# Changes to an antibody Fv modelled against a Bacillota ASCH domain-containing protein

The starting design was an antibody Fv modelled on an ASCH domain-containing protein from Bacillota. All structures and outcomes described here came from computation, not measurement.

Target: MHLYEEPFKMIKSGQKKIELRLNDEKRQKIKIGDTIVFSKIPDCNERIEVKVTGLLHYASFKELYTDIPFHLFGRENKSMDWMLQGTYEIYDKEREEKYGALGIRIEKIRVYSV

Starting design: VH: QVQLVESGPEMRKPGESLKISCKTSGYSFGIYDIAWVRQLPGKGLQWMGIIDYEEDYIRYHPSVQGHVTMSTDSSLTTAYLQWSSLKASDTGIYYCARFDLYSSNYYDQFSWGQGTLVTVSS VL: DIQLTQSPDSLAVSLGERATINCKSSQSLRLILYGVNSLAWYQHKSGQPPKLLFFWGSFRASGVSDRFSGSGSGTDFTLTIDNLQAEDVALYYCQHLGHQGANFGQGTKLEIK

Modelled complex:
């Protein structure tokens, strides 16, 4: 999986402990105990290996953000409106209705260069 | 490694039907959207619409809404674009493209077909 | 509905010189969660599919020469080609990528002067 520099740095530093996705068919295959490898884009020269420690299912991103403190996504001093605006710039509301939202709790295993 | 192979050139007359195809292959299957992009004579690239491989999400550009139909066959990993009644103004090159708009992971899934020339003339 | 306006519509630049193409969007393309812009640049040569040059505004695609650079943010974006080569003759497009649509700019024709 690939991450932009900002979310990659947040996971590397331990600020971000929950990754957010649509619970689409690909994400429905994720199991607790799985290992995910994130590659930092654009260089793909640095990687973070994480273990999935929790899967948090919600009908919507609003319900997810109401239940989970924002600092676990690596965000501080942000409003609900700011979080939802940013989320819907990326994710389609029709697909949110179909699949729902998924919080993936992660624990960093290692960071390495390629 | 992801490949999109479109069907060959087509010649038709106005009012005829046509269905063109975009066969996809690679190791990332079943979780991506297919877009159709056209280039009409003397025009730039125009986005026509997007469809997922299960047909659960279909969106048309207003300029082609009601004139074309997008579909998929997930068992054949193939997307289709079809007209029930072609117009001369449909003459152009039609590209299929694959990309994932929903994650930071779209690099590996941004691929283009080679284009299908559709010629519609009396 | 996001519209992209490129400038100029065409330009001619001498070999070895710099070409500059601008793209202006009707709305900000910044994705606030990621701090990137939902804009791509393409090179399109006749008889070939479009070739991705940059995505997220300024991120270089694999296999794209260092002579090319993408810059800008929000509503104003620039593609720059340094040390222009004959092989750079093509049409160039900016594109917004969003879940509501994927509109292109009108294109810019680049020629050797």
């Amino acid at each position: 999986m690939h991450l932009y520099e900002e979310p990659f740095k947040m996971i590397k530093s331990g600020q971000k402990k929950i990754e957010l996705r649509l619970n689409d068919e690909k994400r429905q295959k994720i199991k607790i105990g799985d290992t995910i490898v994130f590659s930092k884009i654009p260089d793909c020269n640095e990687r973070i290996e994480v273990k999935v420690t929790g899967l948090l299912h919600y009908a919507s991103f609003k319900e997810l953000y109401t239940d989970i403190p924002f600092h676990l996504f690596g965000r501080e001093n942000k409003s609900m409106d700011w979080m939802l605006q940013g989320t819907y710039e990326i994710y389609d509301k029709e697909r949110e209705e179909k699949y729902g939202a998924l919080g993936i709790r992660i624990e960093k295993i290692r960071v390495y260069s390629v | 490694q992801v490949q999109l192979v479109e069907s060959g050139p087509e010649m038709r007359k106005p009012g005829e039907s046509l269905k063109i195809s975009c066969k996809t292959s690679g190791y990332s299957f079943g979780i991506y959207d297919i877009a159709w992009v056209r280039q009409l004579p003397g025009k730039g690239l125009q986005w026509m619409g997007i469809i997922d491989y299960e047909e659960d999400y279909i969106r048309y550009h207003p300029s082609v809404q009601g004139h074309v139909t997008m579909s998929t066959d997930s068992s054949l990993t193939t997307a289709y674009l079809q007209w029930s009644s072609l117009k001369a103004s449909d003459t152009g090159i039609y590209y299929c493209a694959r990309f994932d708009l929903y994650s930071s992971n779209y690099y590996d899934q941004f691929s283009w077909g080679q284009g299908t020339l559709v010629t519609v003339s009396s | 509905d996001i519209q992209l306006t490129q400038s100029p519509d065409s330009l001619a630049v001498s070999l070895g010189e710099r070409a500059t193409i601008n793209c202006k969007s009707s709305q900000s393309l910044r994705l606030i969660l990621y701090g990137v812009n939902s804009l791509a640049w393409y090179q399109h040569k006749s008889g070939q599919p479009p070739k991705l040059l940059f995505f997220w505004g300024s991120f270089r695609a694999s296999g794209v020469s260092d002579r090319f650079s993408g810059s800008g943010s929000g509503t104003d974006f620039t593609l720059t080609i340094d040390n222009l080569q004959a092989e750079d003759v093509a049409l160039y497009y900016c594109q917004h990528l969003g879940h509501q649509g994927a509109n292109f700019g009108q294109g810019t024709k680049l020629e050797i002067k």

Residues are numbered sequentially along each chain. Antibody residues are marked VH or VL, and unmarked residues belong to the target.

VL CDR1 lay along the target helix that runs through Trp82, Gly86 and Ile90. VH CDR1 and CDR2 presented charged side chains to Glu94, Arg95 and Lys98, while VH CDR3 reached His2 and Tyr91, and VL CDR2 rested against Tyr4 and Pro42. Each mutant was made from, and compared with, the best design so far, called the working design.

1. VH D52Q replaced a CDR2 aspartate that formed a salt bridge with Lys98. Predicted affinity was essentially unchanged, and the starting design was retained. The glutamine lay against Arg95 and hydrogen-bonded to it, while VH Arg59 lost its salt bridge with Glu94. The new contact may have offset the lost charge pairing.

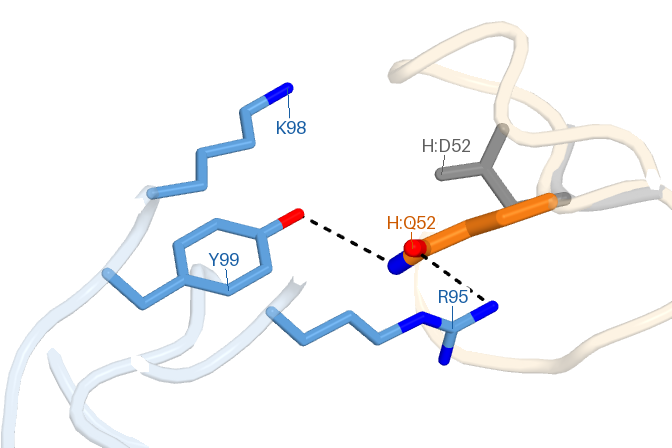
VH D52Q is shown with target Arg95, Lys98 and Tyr99, with the old side chain in gray, the new one in orange and target residues in blue. Dashes in these pictures mark polar contacts in a single prediction; some don't hold up in repeat predictions, and the text doesn't count them.

2. VH G30L was combined with VL I32G/L33V. VH Gly30 had only grazed Glu25, whereas VL Ile32 contacted Trp82, Gln85, Gly86 and Glu89, and VL Leu33 contacted Trp82, Gly86, Thr87 and Ile90. Their backbones hydrogen-bonded to Glu89 and Arg75, respectively. Predicted affinity decreased sharply, and the mutant was discarded. No reliable pose emerged. Shrinking neighbouring side chains may have undermined packing on the helix, although the VH change could also have contributed.

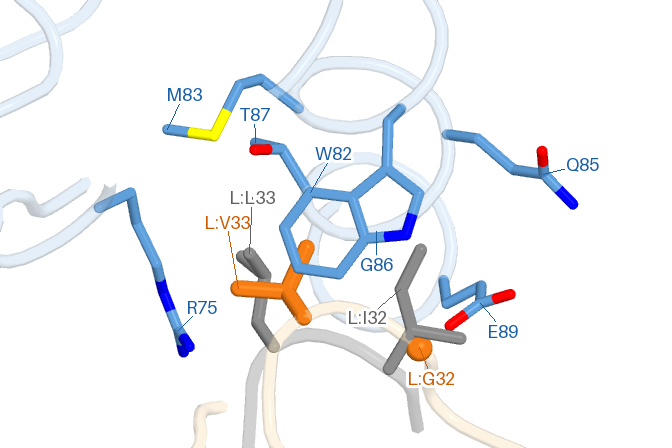
VL I32G/L33V is shown with target Arg75, Trp82, Gly86 and Glu89.

3. VH D33L removed the CDR1 carboxylate that paired with Arg95. The result was a decrease in predicted affinity, so the change was dropped. The complex could not be modelled with confidence. Leaving Arg95 without this partner may have been costly in this background, but a poor fit of leucine itself was also possible.

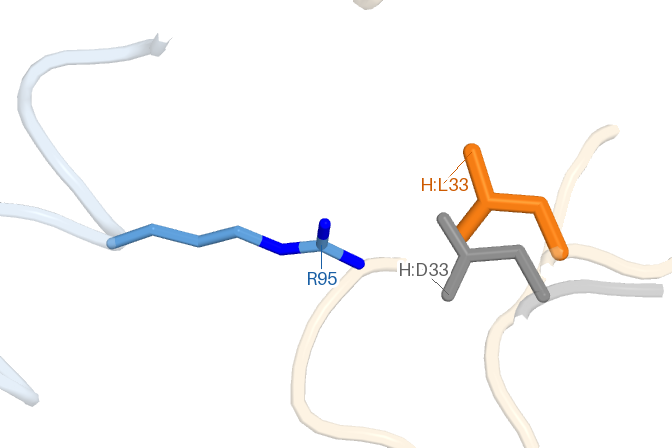
VH D33L is shown with target Arg95.

4. VH R59H and VL L33T altered the arginine paired with Glu94 and the leucine seated among Trp82, Gly86, Thr87 and Ile90. A large decrease in predicted affinity ruled this mutant out, and its placement on the target was uncertain. Histidine is shorter than arginine and mostly uncharged, and threonine offers less hydrocarbon than leucine. Either could have been responsible, although mutant 2 had also shortened VL Leu33.

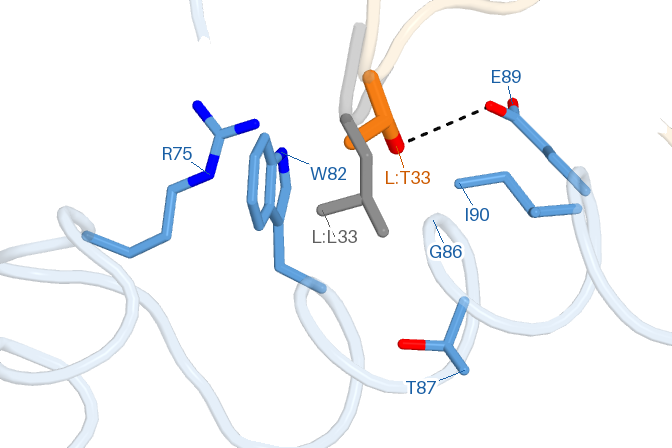
VL L33T is shown with target Arg75, Trp82, Gly86, Thr87 and Ile90.

5. VH S103D changed a CDR3 serine at the edge of contact with Arg21 and Arg27. Predicted affinity increased, and this mutant became the working design. The aspartate formed salt bridges with these arginines, lay against Met1 and His2, and hydrogen-bonded to the His2 backbone, although VH Asp52 lost its pairing with Lys98. The gain belonged to this change alone and, in this background, probably came from placing negative charge beside a basic patch.

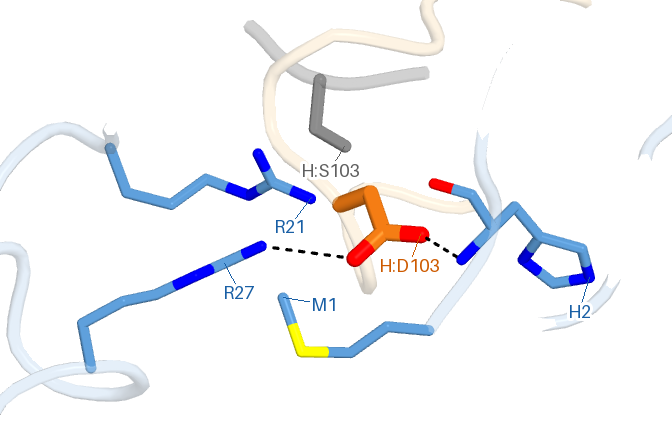
VH S103D is shown with target Met1, His2, Arg21 and Arg27.

6. VL I32R/H99V replaced the isoleucine on Trp82, Gln85, Gly86 and Glu89 and a CDR3 histidine against Tyr91 and Asp92. The pair increased predicted affinity and was carried forward. VL Arg32 preserved the earlier contacts, adding a hydrogen bond to Gln85 and a salt bridge with Glu89, and VL Val99 extended its packing to Ile90. Arginine plausibly suited the helix because its stem can pack while its tip pairs with an acid, but the two contributions were not separated.

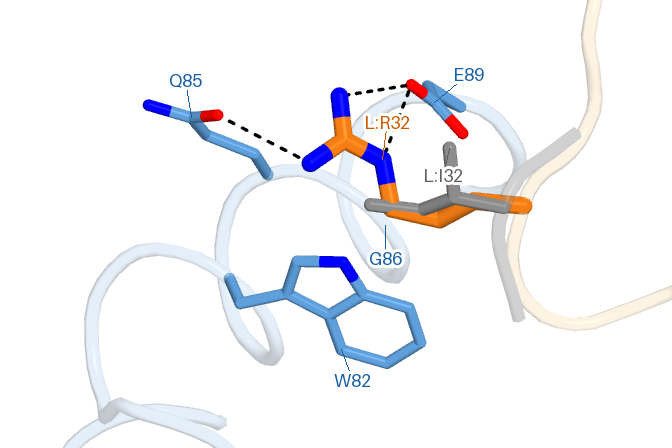
VL I32R is shown with target Trp82, Gln85, Gly86 and Glu89.

7. VH D56R/Y57H/D103F was tested next. In the working design, VH Asp56 sat near the similarly charged Glu25, VH Tyr57 rested on Arg95, and VH Asp103 paired with Arg21. Predicted affinity stayed level, and the changes were not adopted. In a shifted pose, VH Arg56 formed a salt bridge with Glu25, VH His57 contacted Glu94 and Arg95, and VH Phe103 merely brushed Tyr4 and Ile41. Relief of repulsion in CDR2 may have balanced the loss in CDR3.

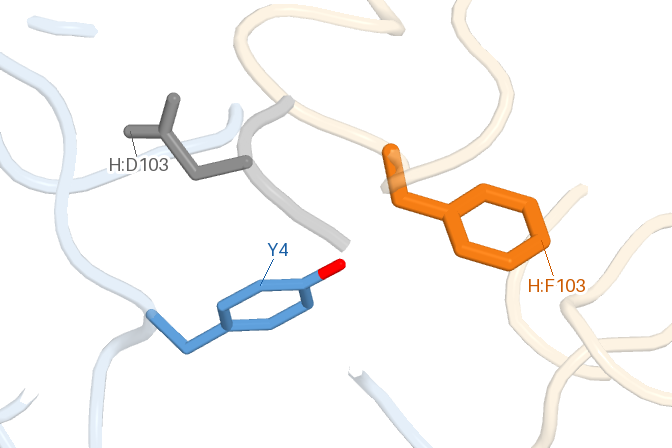
VH D103F is shown with target Tyr4, with the previous binder superimposed on the new pose.

8. VL R32Y/V36A replaced the arginine bonded to Gln85 and Glu89 and a valine that contacted Tyr4. Predicted affinity decreased steeply, leaving mutant 6 as the working design. VL Tyr32 still lay on the helix and hydrogen-bonded to the backbone of Trp82 and Gly86, but the bonds to Gln85 and Glu89 were gone. Contact with Ile90 passed from VL Leu33 to VL Leu31, and VL Ala36 still reached Tyr4. The lost bonds were a likely cause, though the smaller alanine may have contributed.

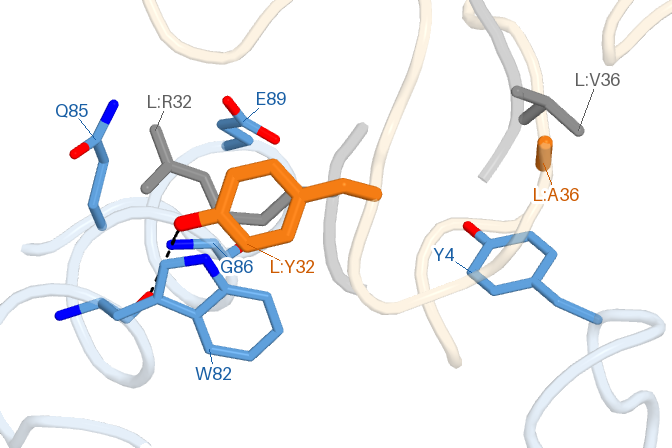
VL R32Y/V36A is shown with target Tyr4, Trp82, Gln85, Gly86 and Glu89.

9. VH D103S/Y106W was combined with VL R30K. VH Asp103 had paired with Arg21, while VH Tyr106 and VL Arg30 had only skimmed Tyr4 and Glu89, respectively. There was no appreciable change in predicted affinity, and the mutant was set aside. Neither new VH residue held a consistent contact, and VL Lys30 remained marginal. The contacts did not explain why reversing the change from mutant 5 cost so little.

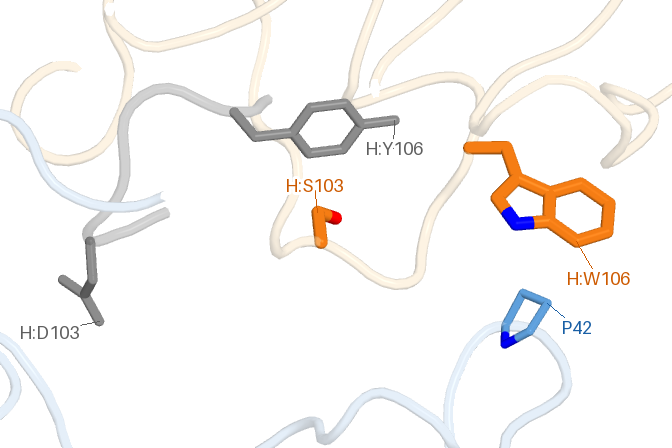
VH D103S/Y106W is shown with target Pro42, with the previous binder superimposed on the new pose.

10. VH D56T/S104D was combined with VL Y34T. VH Asp56 had been close to Glu25, VH Ser104 had lightly touched Tyr4, Ile90 and Tyr91, and VL Tyr34 had lain against Tyr4 and Ile90. With an increase in predicted affinity, this became the working design. The pose shifted, and VH Asp104 formed salt bridges with Arg21, Lys26 and Arg27. VH Thr56 hydrogen-bonded to Lys98, VH Asp52 paired with Arg95, and VL Thr34 kept the tyrosine's partners, though VL Arg32 no longer packed against Gln85. Better charge matching in both VH loops was a plausible explanation.

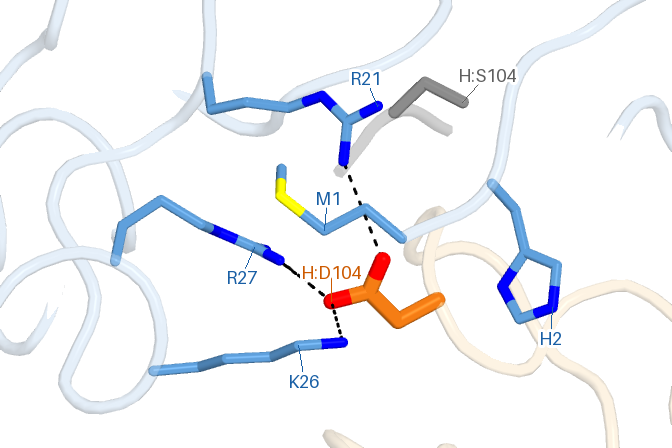
VH S104D is shown with target His2, Arg21, Lys26 and Arg27, with the previous binder superimposed on the new pose.

11. In VH D33I/E54N/Y57S, the outgoing aspartate had paired with Arg95, and the tyrosine had rested on Asp92 and Arg95. The glutamate had bonded to Lys98 and Tyr99 but lay near Glu25. Predicted affinity increased, and all three changes were kept. VH Asn54 retained the Tyr99 hydrogen bond without the repulsion, VH Tyr53 gained hydrogen bonds to Glu25 and Tyr99, and both VH Ser57 and VH Arg59 engaged Asp92. This polar network may have outweighed the losses, which included the pairing of VH Asp104 with Lys26. VH Ile33 made no persistent contact. Its acceptance, unlike that of leucine in mutant 3, might reflect VH Asp52 now pairing with Arg95.

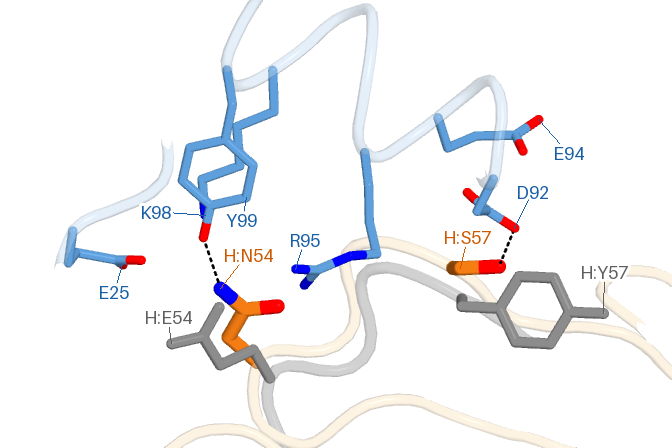
VH E54N/Y57S is shown with target Glu25, Asp92, Arg95, Lys98 and Tyr99.

12. VH N105K was combined with VL R32S/V99Y. VH Asn105 had hydrogen-bonded to Tyr4 and Tyr91, VL Arg32 had spanned the helix from Trp82 to Glu89, and VL Val99 had contacted Ile90, Tyr91 and Asp92. Because predicted affinity decreased, the mutant was not kept. VH Lys105 scarcely reached His2, while VL Tyr99 retained the valine's partners. VL Ser32 still touched Trp82 and hydrogen-bonded to Glu89, but lost the salt bridge and its other packing. The losses at VH 105 and VL 32 were the likeliest causes.

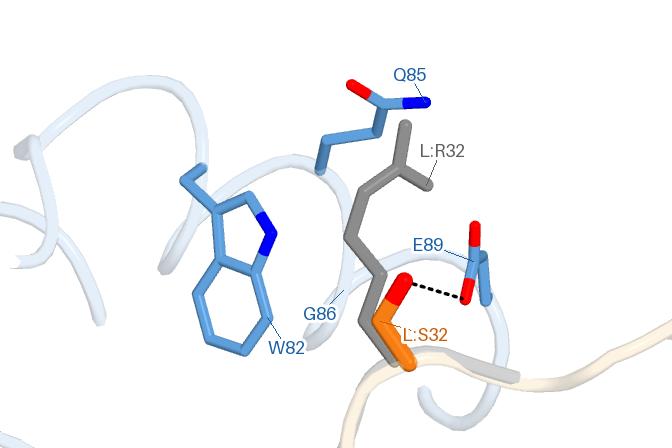
VL R32S is shown with target Trp82, Gln85, Gly86 and Glu89.

13. VH I31D/Y102L/Y106N replaced an isoleucine against Asp24, a tyrosine whose backbone bonded to Lys26, and a tyrosine on Tyr4 and Ile41. Predicted affinity remained about the same, and mutant 11 stayed in place. VH Asp31 paired with Arg95 but sat near Asp24, VH Leu102 engaged Tyr4 and Ile90, and VH Asn106 made little contact. VH Tyr53 and VH Asp103 also lost hydrogen bonds, so gains and losses appeared to cancel.

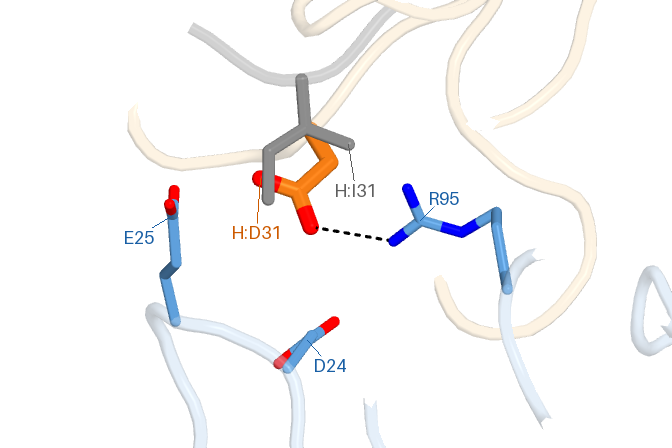
VH I31D is shown with target Asp24, Glu25 and Arg95.

14. VL V36I enlarged the valine that contacted Tyr4. Predicted affinity held steady, and valine was retained. Isoleucine touched the same residue, suggesting that the extra carbon was accommodated but found little new surface.

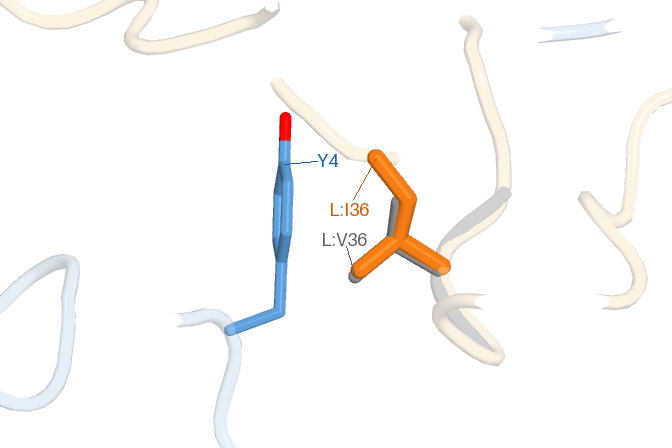
VL V36I is shown with target Tyr4.

15. VH I31D/S57N/D103G altered the isoleucine against Asp24, the serine bonded to Asp92, and the aspartate engaging Met1, His2, Lys26 and Arg27. No clear change in predicted affinity followed, and the mutant was not adopted. VH Asp31 and VH Gly103 made only glancing contacts, VH Asn57 touched Asp92 without the hydrogen bond, and VH Asp52 and VH Arg59 lost salt bridges with Arg95 and Asp92, respectively. New contacts from VH Tyr102, VH Asp104 and VH Tyr106 may have compensated, but did not clearly account for the result.

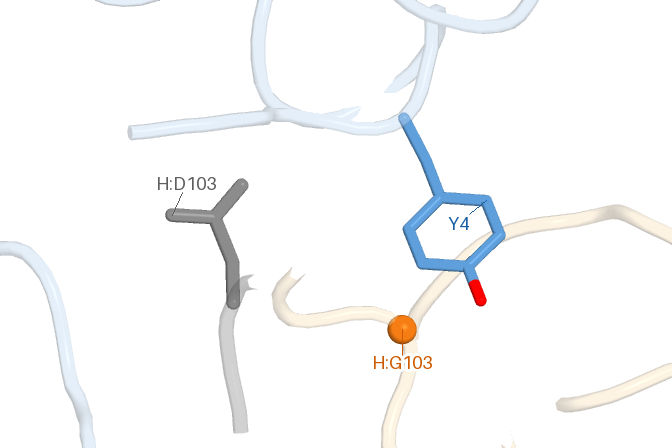
VH D103G is shown with target Tyr4, with the previous binder superimposed on the new pose.

Mutant 11 was the best design overall, with a confidently modelled interface and a large increase in predicted affinity over the start. It carried VH D33I/E54N/D56T/Y57S/S103D/S104D and VL I32R/Y34T/H99V.

Final design: VH: QVQLVESGPEMRKPGESLKISCKTSGYSFGIYIIAWVRQLPGKGLQWMGIIDYNETSIRYHPSVQGHVTMSTDSSLTTAYLQWSSLKASDTGIYYCARFDLYDDNYYDQFSWGQGTLVTVSS VL: DIQLTQSPDSLAVSLGERATINCKSSQSLRLRLTGVNSLAWYQHKSGQPPKLLFFWGSFRASGVSDRFSGSGSGTDFTLTIDNLQAEDVALYYCQHLGVQGANFGQGTKLEIK

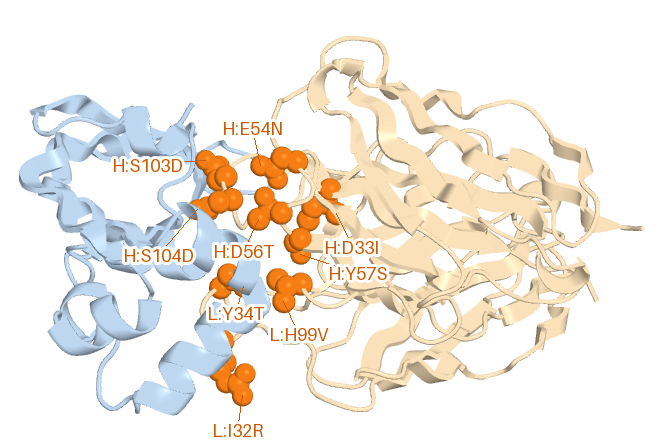
The final complex is shown with the target in pale blue, the binder in pale orange and side chains that differ from the start as orange spheres.

On the helix from Trp82 to Ile90, the predictions favored a long basic side chain at VL 32, able to pack and pair with Glu89, beside leucine at VL 33. Every mutant that shortened that leucine, or put glycine, tyrosine or serine at VL 32, decreased predicted affinity, although each carried other changes. Compact residues sufficed at VL 34 and VL 99 near Ile90, valine or isoleucine served at VL 36 against Tyr4, and aromatic residues such as VL Trp56 and VL Phe59 covered Pro42.

Facing Arg21, Lys26 and Arg27, the predictions favored aspartate at VH 103 and VH 104. Only VH S103D was shown to help by itself, and that aspartate could be replaced in combination mutants without a net loss. In the mixed-charge region around Glu25 and Asp92 to Tyr99, they favored small, neutral hydrogen-bonding residues at VH 54, 56 and 57, with VH Asp52 paired to Arg95 and VH Arg59 to Asp92 and Glu94. The predicted features to avoid were acids crowding Glu25 and reduced packing or bonding where VL CDR1 met the helix.